Side-chain replacements in a minibinder against a NERD domain-containing protein

The target was a NERD domain-containing protein from Polyangiaceae.

Target sequence: MSFVHDEGKLRFAFDGDWKILKWDDHDAYVGGLQRFQETKAVDFFGLYLGEPYFIEVKDFRGHRIKNKARLSNGDLAREVAYKVRDTVAGMVWACGRSPLDGGELRGFVRPVLERSRKVPVVLWLEEDRPPGPADASTLGETIKRELTWLNPRVLVTCRSLAQTAPVHGLEVTNVS

Starting binder: MTIIKKTLLKLADEFAKNPEKAKEIAEKVYKEVAPYLNEEEKEILRQIMLAALKYEEAYQKANS

Modelled complex:
């Protein structure tokens, strides 16, 4: 019913209202794409009650100085946008090549491409000093500008912001 | 729904029908829609199509 996956030091627990596609564990992509690691993918793609979500995870705890510039100079926003772009491209391609029925993958792709509603894009960002809501909102607008073709709704959140900026049906804890 | 999203949905359908013709399909579809796109939209679509074709190239090399 639920789906639980550890991404680094964080445990992502999705409840039974989610259908999760863990892209980098998919046999079609591991067998074919490991040789050519030129494309990227978000950490999670899923449907929450039929609504598509792209979820990227960045855990910068213990690495604040190394990553400080990326947070403000647009590099992180572009990285997220390119991962989303390549995820969509991979799914479009996979409709013809997946070992799974292409109908299953079209069930994930169609909600992204057919709907007029905005497409949720989540950056789950953990830092030693969590961002304030304004900083999170600014980064979210930067990501949105890189993804206008998708018509996204961008949310930048973390555990400390989760009450006011939640991803419903998702609980994130430390792996300890 | 944007022209890019409509194009990607068409590509998904066409790739499903004729996966071995992925490059031919992408080139044909791009040629058909490019006159209706501005330069920013053309670049976005090109990048998405290139990513899709890199997946196909990797697939073919892994299964050759």
């Amino acid at each position: 019913m639920s789906f639980v996956h550890d991404e680094g030091k964080l445990r992502f627990a999705f409840d039974g209202d989610w259908k999760i596609l863990k892209w980098d564990d998919h046999d079609a992509y591991v067998g074919g794409l490991q040789r050519f690691q030129e494309t990227k993918a978000v950490d999670f793609f899923g449907l929450y009650l039929g609504e598509p979500y792209f979820i990227e995870v960045k855990d910068f705890r213990g690495h604040r100085i190394k990553n400080k510039a990326r947070l403000s100079n647009g590099d992180l926003a572009r990285e997220v946008a390119y991962k989303v772009r390549d995820t969509v491209a991979g799914m479009v391609w996979a409709c013809g090549r997946s070992p799974l029925d292409g109908g299953e993958l079209r069930g994930f792709v169609r909600p992204v491409l057919e709907r007029s509603r905005k497409v949720p894009v989540v950056l789950w960002l953990e830092e030693d000093r969590p961002p304030g809501p304004a900083d999170a909102s600014t980064l979210g607008e930067t990501i949105k500008r890189e993804l206008t073709w998708l018509n996204p709704r961008v949310l930048v959140t973390c555990r400390s912001l989760a009450q006011t900026a939640p991803v419903h049906g998702l609980e994130v804890t430390n792996v300890s | 729904m944007t022209i890019i999203k409509k194009t990607l949905l068409k590509l998904a359908d066409e790739f499903a029908k004729n996966p071995e013709k992925a490059k031919e399909i992408a080139e044909k579809v791009y040629k058909e829609v490019a006159p209706y796109l501005n330069e920013e939209e053309k670049e976005i679509l090109r990048q998405i199509m290139l990513a899709a074709l890199k997946y196909e190239e990797a697939y073919q090399k892994a299964n050759s």

Every structure and binding outcome here came from prediction, and nothing was measured.

The first mutant changed the binder's D to P at position 13, and predicted affinity fell sharply. In the first helix, D13 had formed salt bridges with the target's R106 and R110. Proline kept no lasting contact, and the binder's L9 and A12 lost contacts too. Lacking a backbone amide hydrogen, proline probably disturbed the helix.

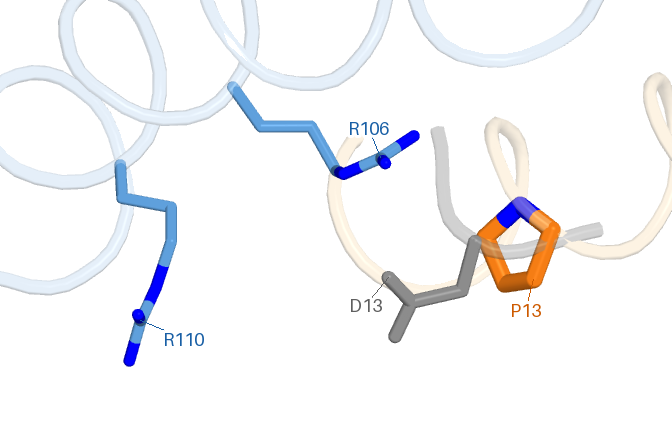
D to P at position 13 near target R106 and R110, with the old side chain gray, the new one orange and target residues blue. Dashes in these pictures mark polar contacts in a single prediction; the text counts only contacts that most of the models share.

E to Q at position 20 left predicted affinity about level. Either side chain only grazed the target's R97 from a binder loop, so the charge seemed to matter little.

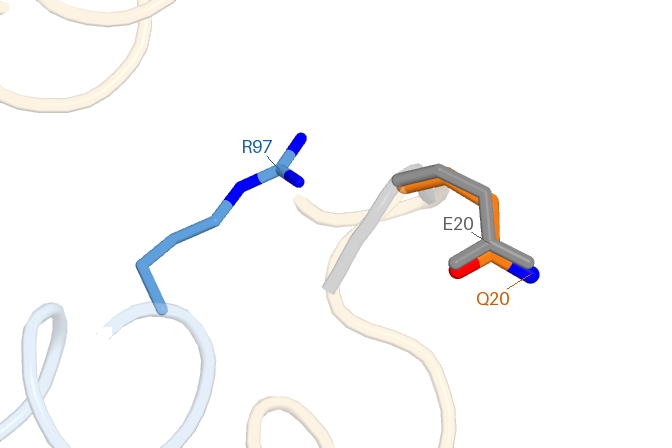
E to Q at position 20, with target R97.

With Y to R at position 55, predicted affinity rose, and this mutant became the running best. In the third helix, tyrosine had lain against the target's Y29, L33, T39, A89, G90 and W93 and hydrogen-bonded to the D86 backbone. Arginine kept G90 and W93, reached F36 and hydrogen-bonded to T39. Its long stem and polar tip may suit this partly aromatic surface, though the contacts did not clearly explain the gain.

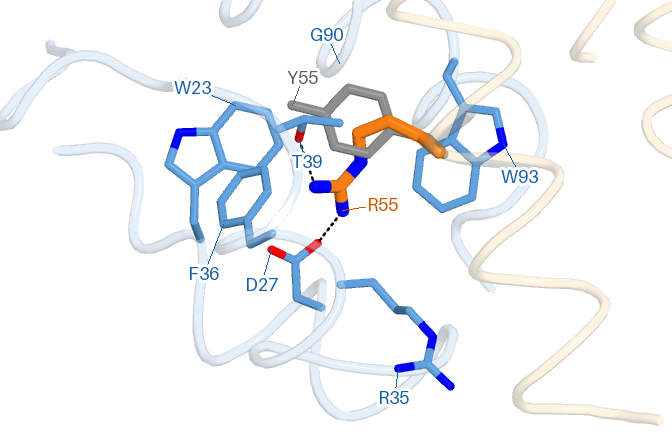
Y to R at position 55, with target F36, T39, G90 and W93.

Next came F to Q at position 15 with A to Q at position 58, and predicted affinity dropped steeply. The binder's F15 had rested on the target's V92 and W93, whereas glutamine merely brushed V92 and G96. Position 58 traded target R35 for F36. Losing the aromatic ring was the likelier cause, but neither replacement was tested alone.

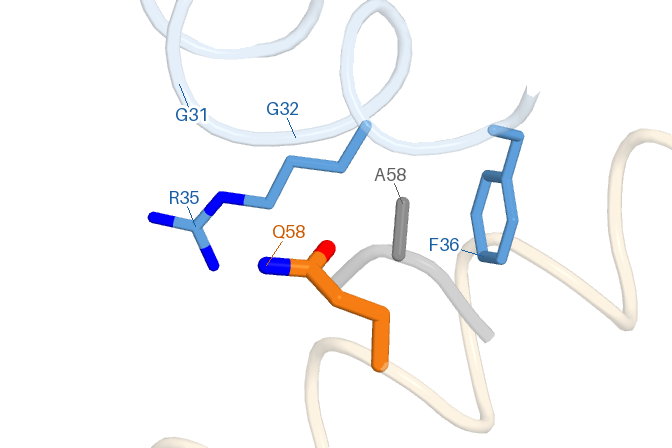
A to Q at position 58, with target R35 and F36.

P to W at position 19 brought a large fall in predicted affinity. Tryptophan kept this loop residue's contacts with target G96 and R97 and added W93, while the binder's K54 lost target T39. The contacts explained little, but proline's rigidity may have held the loop in shape.

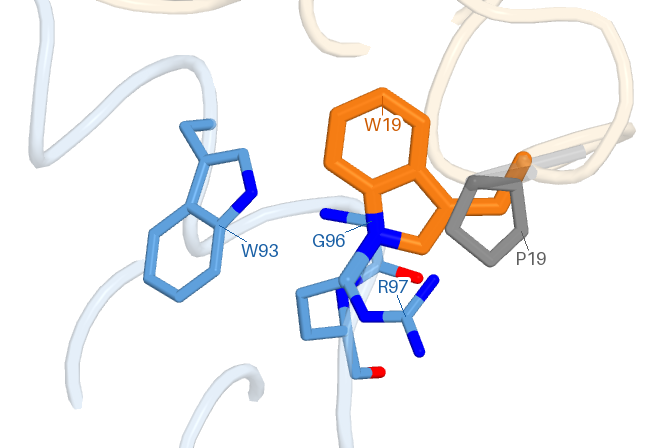
P to W at position 19, with target W93, G96 and R97.

When M to P at position 1 was paired with E to D at position 56, predicted affinity rose, making this the running best. Position 1 still touched the target's E114. The shorter aspartate preserved the hydrogen bond to target W93 and the salt bridge to R97, and also nestled against W93. The binder's P19 backbone gained a hydrogen bond to R97, and its R55 gained one to the target's Y29 backbone, though some other contacts disappeared. Neither replacement could be credited separately.

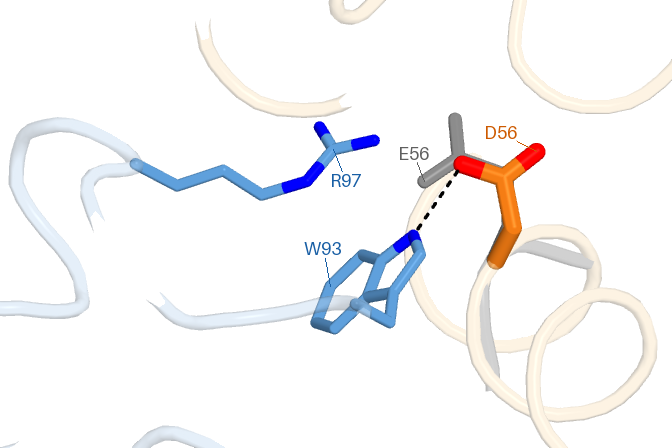
E to D at position 56, with target W93 and R97.

Going back from R to Y at position 55 made no real difference to predicted affinity. Arginine had been hydrogen-bonding to the target's A28 and Y29 backbone. Tyrosine bonded instead to W23 and the D86 backbone and covered a broader patch, still including W93. Arginine stayed, but its earlier advantage did not show in this background.

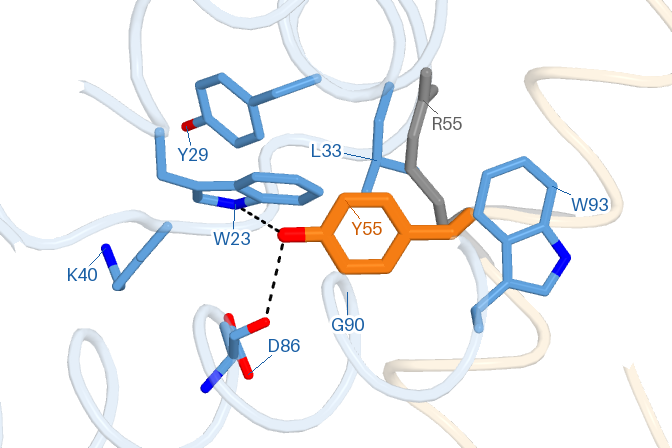
R to Y at position 55, with target W23, Y29, D86 and W93.

Predicted affinity fell a long way with L to F at position 9 plus D to H at position 56. Phenylalanine kept the target's L113 and E114 and added R110. Histidine retained the W93 contacts but lost the salt bridge to R97, and the binder settled differently. Either the missing charge or the added bulk could have been responsible.

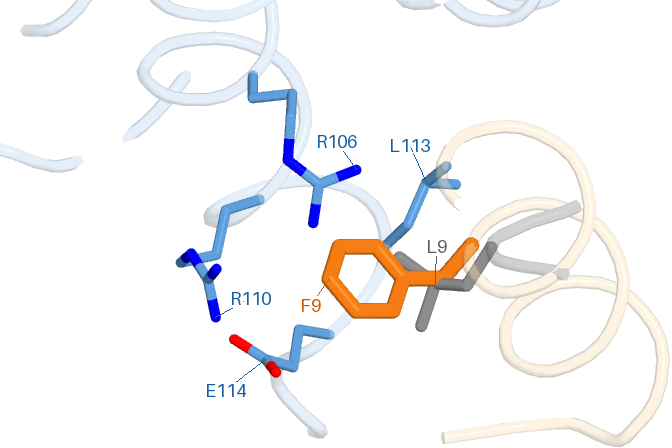
L to F at position 9, with target R110, L113 and E114.

Another mutant combined L to W at position 8 with K to M at position 61, and predicted affinity plunged. The binder could no longer be placed reliably. Its L8 had leaned on the target's L113, while K61 had no stable partner, so crowding by tryptophan was a plausible but unproven cause.

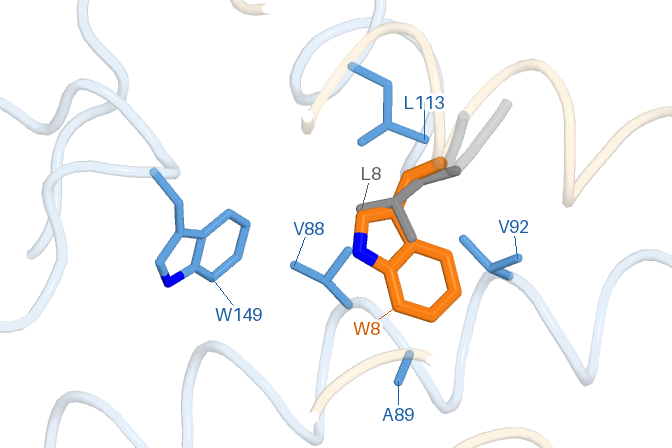
L to W at position 8, with target V92, L113 and W149.

A to G at position 58 left predicted affinity essentially unchanged. Alanine had skimmed the target's L33 and glycine skimmed G32, suggesting that the methyl group contributed little.

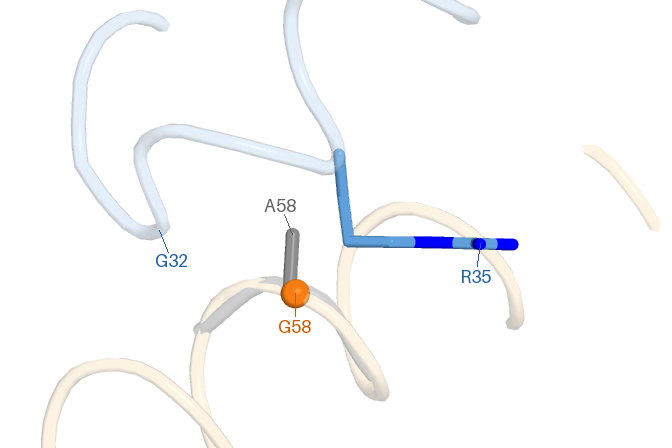
A to G at position 58, with target G32 and R35.

For K to R at position 54 together with A to G at position 58, predicted affinity held steady. The binder's K54 had formed a salt bridge with target E38. Arginine paired with D86 instead, but came near the like-charged R85, perhaps offsetting any benefit. Glycine again stayed at the margin.

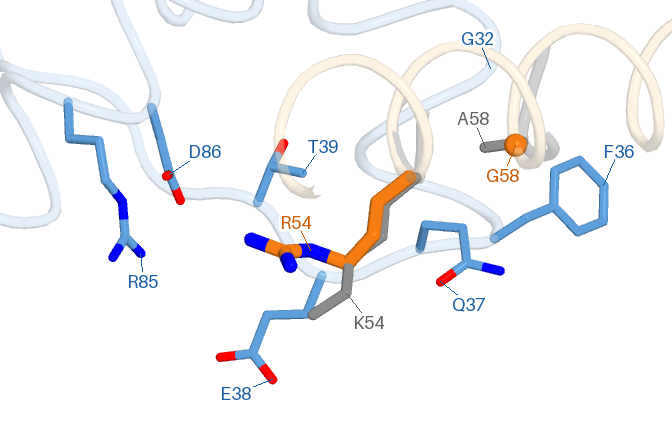
K to R at position 54 and A to G at position 58, with target G32, E38, R85 and D86.

R to Y at position 55 with A to G at position 58 also left predicted affinity about where it was. Tyrosine again exchanged arginine's hydrogen bonds for ones to target W23 and the D86 backbone, while glycine made only glancing contacts. Replacements that were neutral apart remained neutral together.

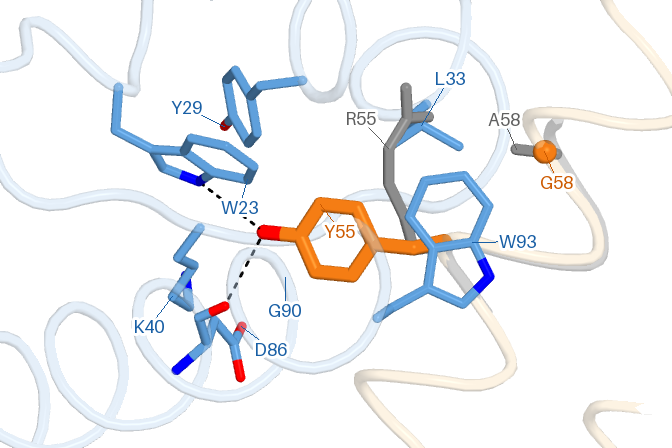
R to Y at position 55 and A to G at position 58, with target W23, Y29, D86 and W93.

After I to F at position 48, predicted affinity fell heavily. In the third helix, isoleucine had fitted against the target's R85, A89 and W149. Phenylalanine scarcely reached A89, and the binder's A52 lost that residue too. A flat ring apparently could not substitute for the compact, branched side chain.

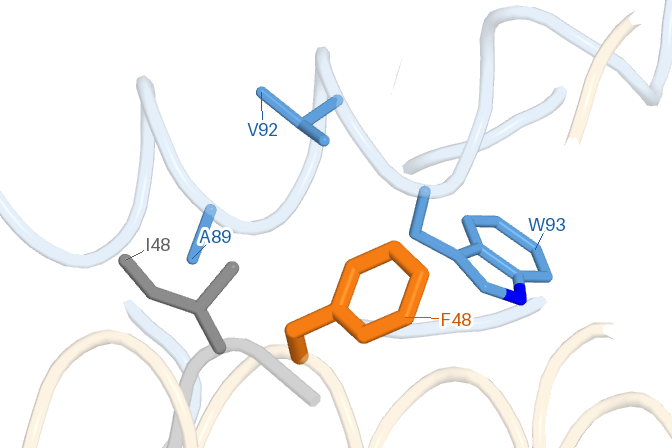
I to F at position 48, with target A89, V92 and W93 and the old binder overlaid on the new pose.

A to L at position 12 and A to N at position 16 together lowered predicted affinity. The alanines had sat against the target's V92 and G96, respectively. Leucine added C95 and L113, and asparagine hydrogen-bonded to R106, but the binder moved and its F15 lost target W93. One or both larger side chains may have pushed the first helix out of place.

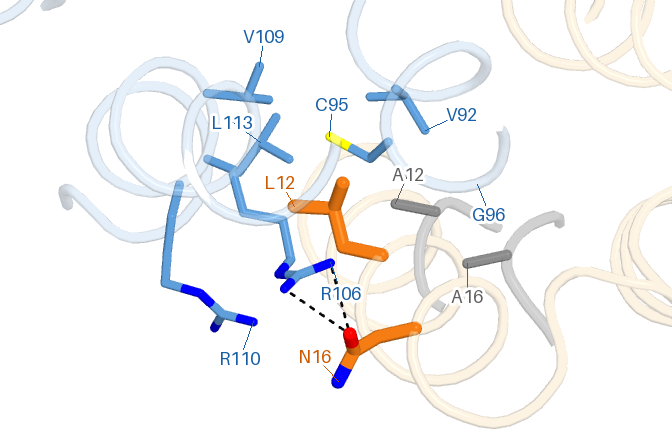
A to L at position 12 and A to N at position 16, with target V92, G96, R106 and L113.

K to D at position 54 sent predicted affinity far down. The salt bridge to target E38 vanished, aspartate found no regular partner, and the binder shifted. Since arginine had been tolerated, the site probably preferred a long, positive side chain near the target's acidic E38 and D86.

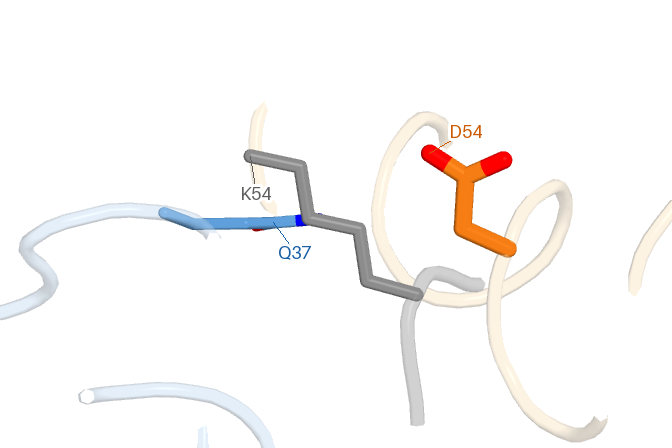
K to D at position 54, with target Q37 and the old binder overlaid on the new pose.

Predicted affinity hardly moved with L to N at position 9. Asparagine kept leucine's contacts with target L113 and E114 and added a hydrogen bond to E114, which may have compensated for its less hydrophobic surface.

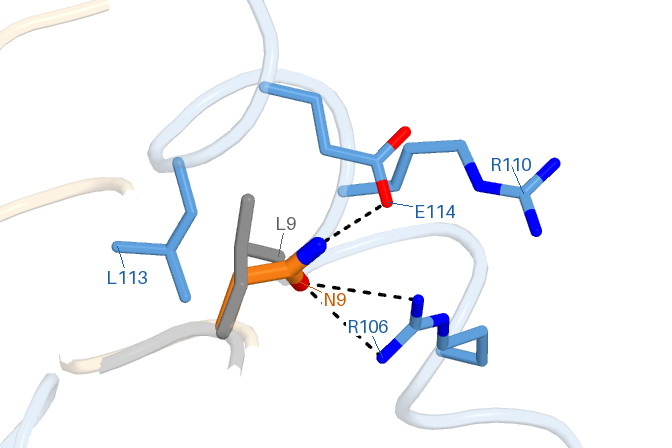
L to N at position 9, with target L113 and E114.

R to K at position 55 produced no clear change in predicted affinity. Lysine gave up the hydrogen bonds to the target's A28 and Y29 backbone but still lay along W93. Those bonds therefore seemed dispensable, while contact with W93 was common to every side chain tried here.

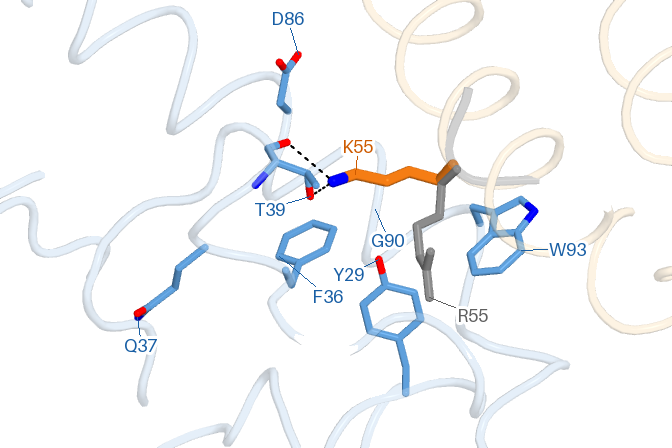
R to K at position 55, with target Y29 and W93.

With I to Y at position 48, predicted affinity dropped substantially. Tyrosine kept target A89 but exchanged R85 and W149 for V92 and W93. The binder was displaced, and its A12 and F15 came off V92. As with phenylalanine, the ring appeared to be the wrong shape.

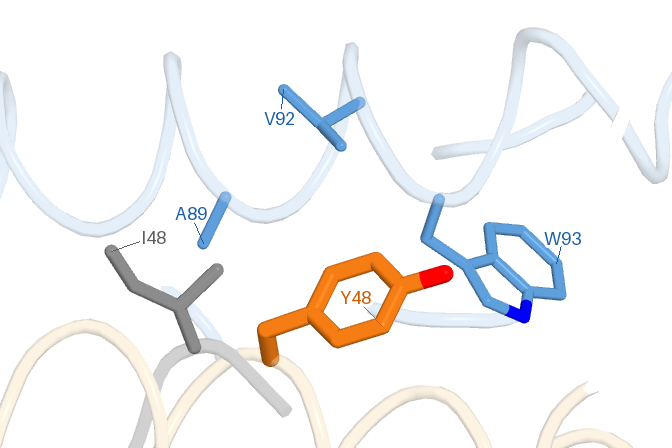
I to Y at position 48, with target A89, V92 and W93 and the old binder overlaid on the new pose.

Pairing K to I at position 5 with F to I at position 15 caused a steep fall in predicted affinity, and no trustworthy binding arrangement emerged. The binder's K5 had lain along target L113 and L150 and hydrogen-bonded to the V112 and L150 backbone, which an isoleucine side chain cannot do. The ring against target V92 and W93 was removed as well, so the blame could not be divided.

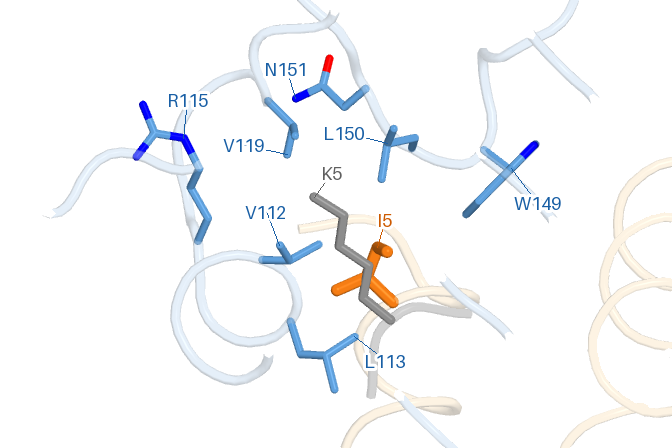
K to I at position 5, with target V112, L113 and L150.

The best design overall carried M to P at position 1, Y to R at position 55 and E to D at position 56. Its predicted affinity was above the starting binder's, and its interface was modelled with confidence.

Final binder: PTIIKKTLLKLADEFAKNPEKAKEIAEKVYKEVAPYLNEEEKEILRQIMLAALKRDEAYQKANS

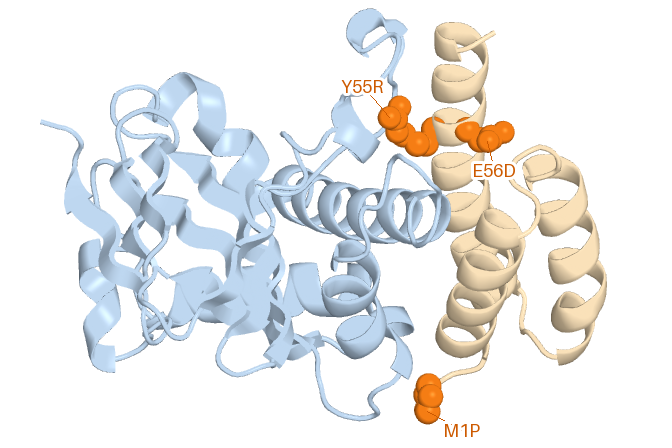
The final complex, with the target pale blue, the binder pale orange and the changed side chains as orange spheres.

Taken together, the predictions favored a close fit of the binder's first and third helices over the target's A89, V92, W93, L113 and W149. The clearest preferences were for branched isoleucine over an aromatic ring at binder position 48, and for a positive charge at position 54, near target E38 and D86. Evidence from paired replacements also supported keeping the binder's K5 for backbone hydrogen bonds, L8 and F15 for hydrophobic contact, small residues at 12 and 16, and an acid at 56 facing target R97. Position 55 accepted arginine, lysine or tyrosine against target W93, and positions 9, 20 and 58 tolerated modest changes. The predictions argued against proline at 13, tryptophan in place of the loop proline at 19, an acid at 54, and added bulk where the helices already fitted closely.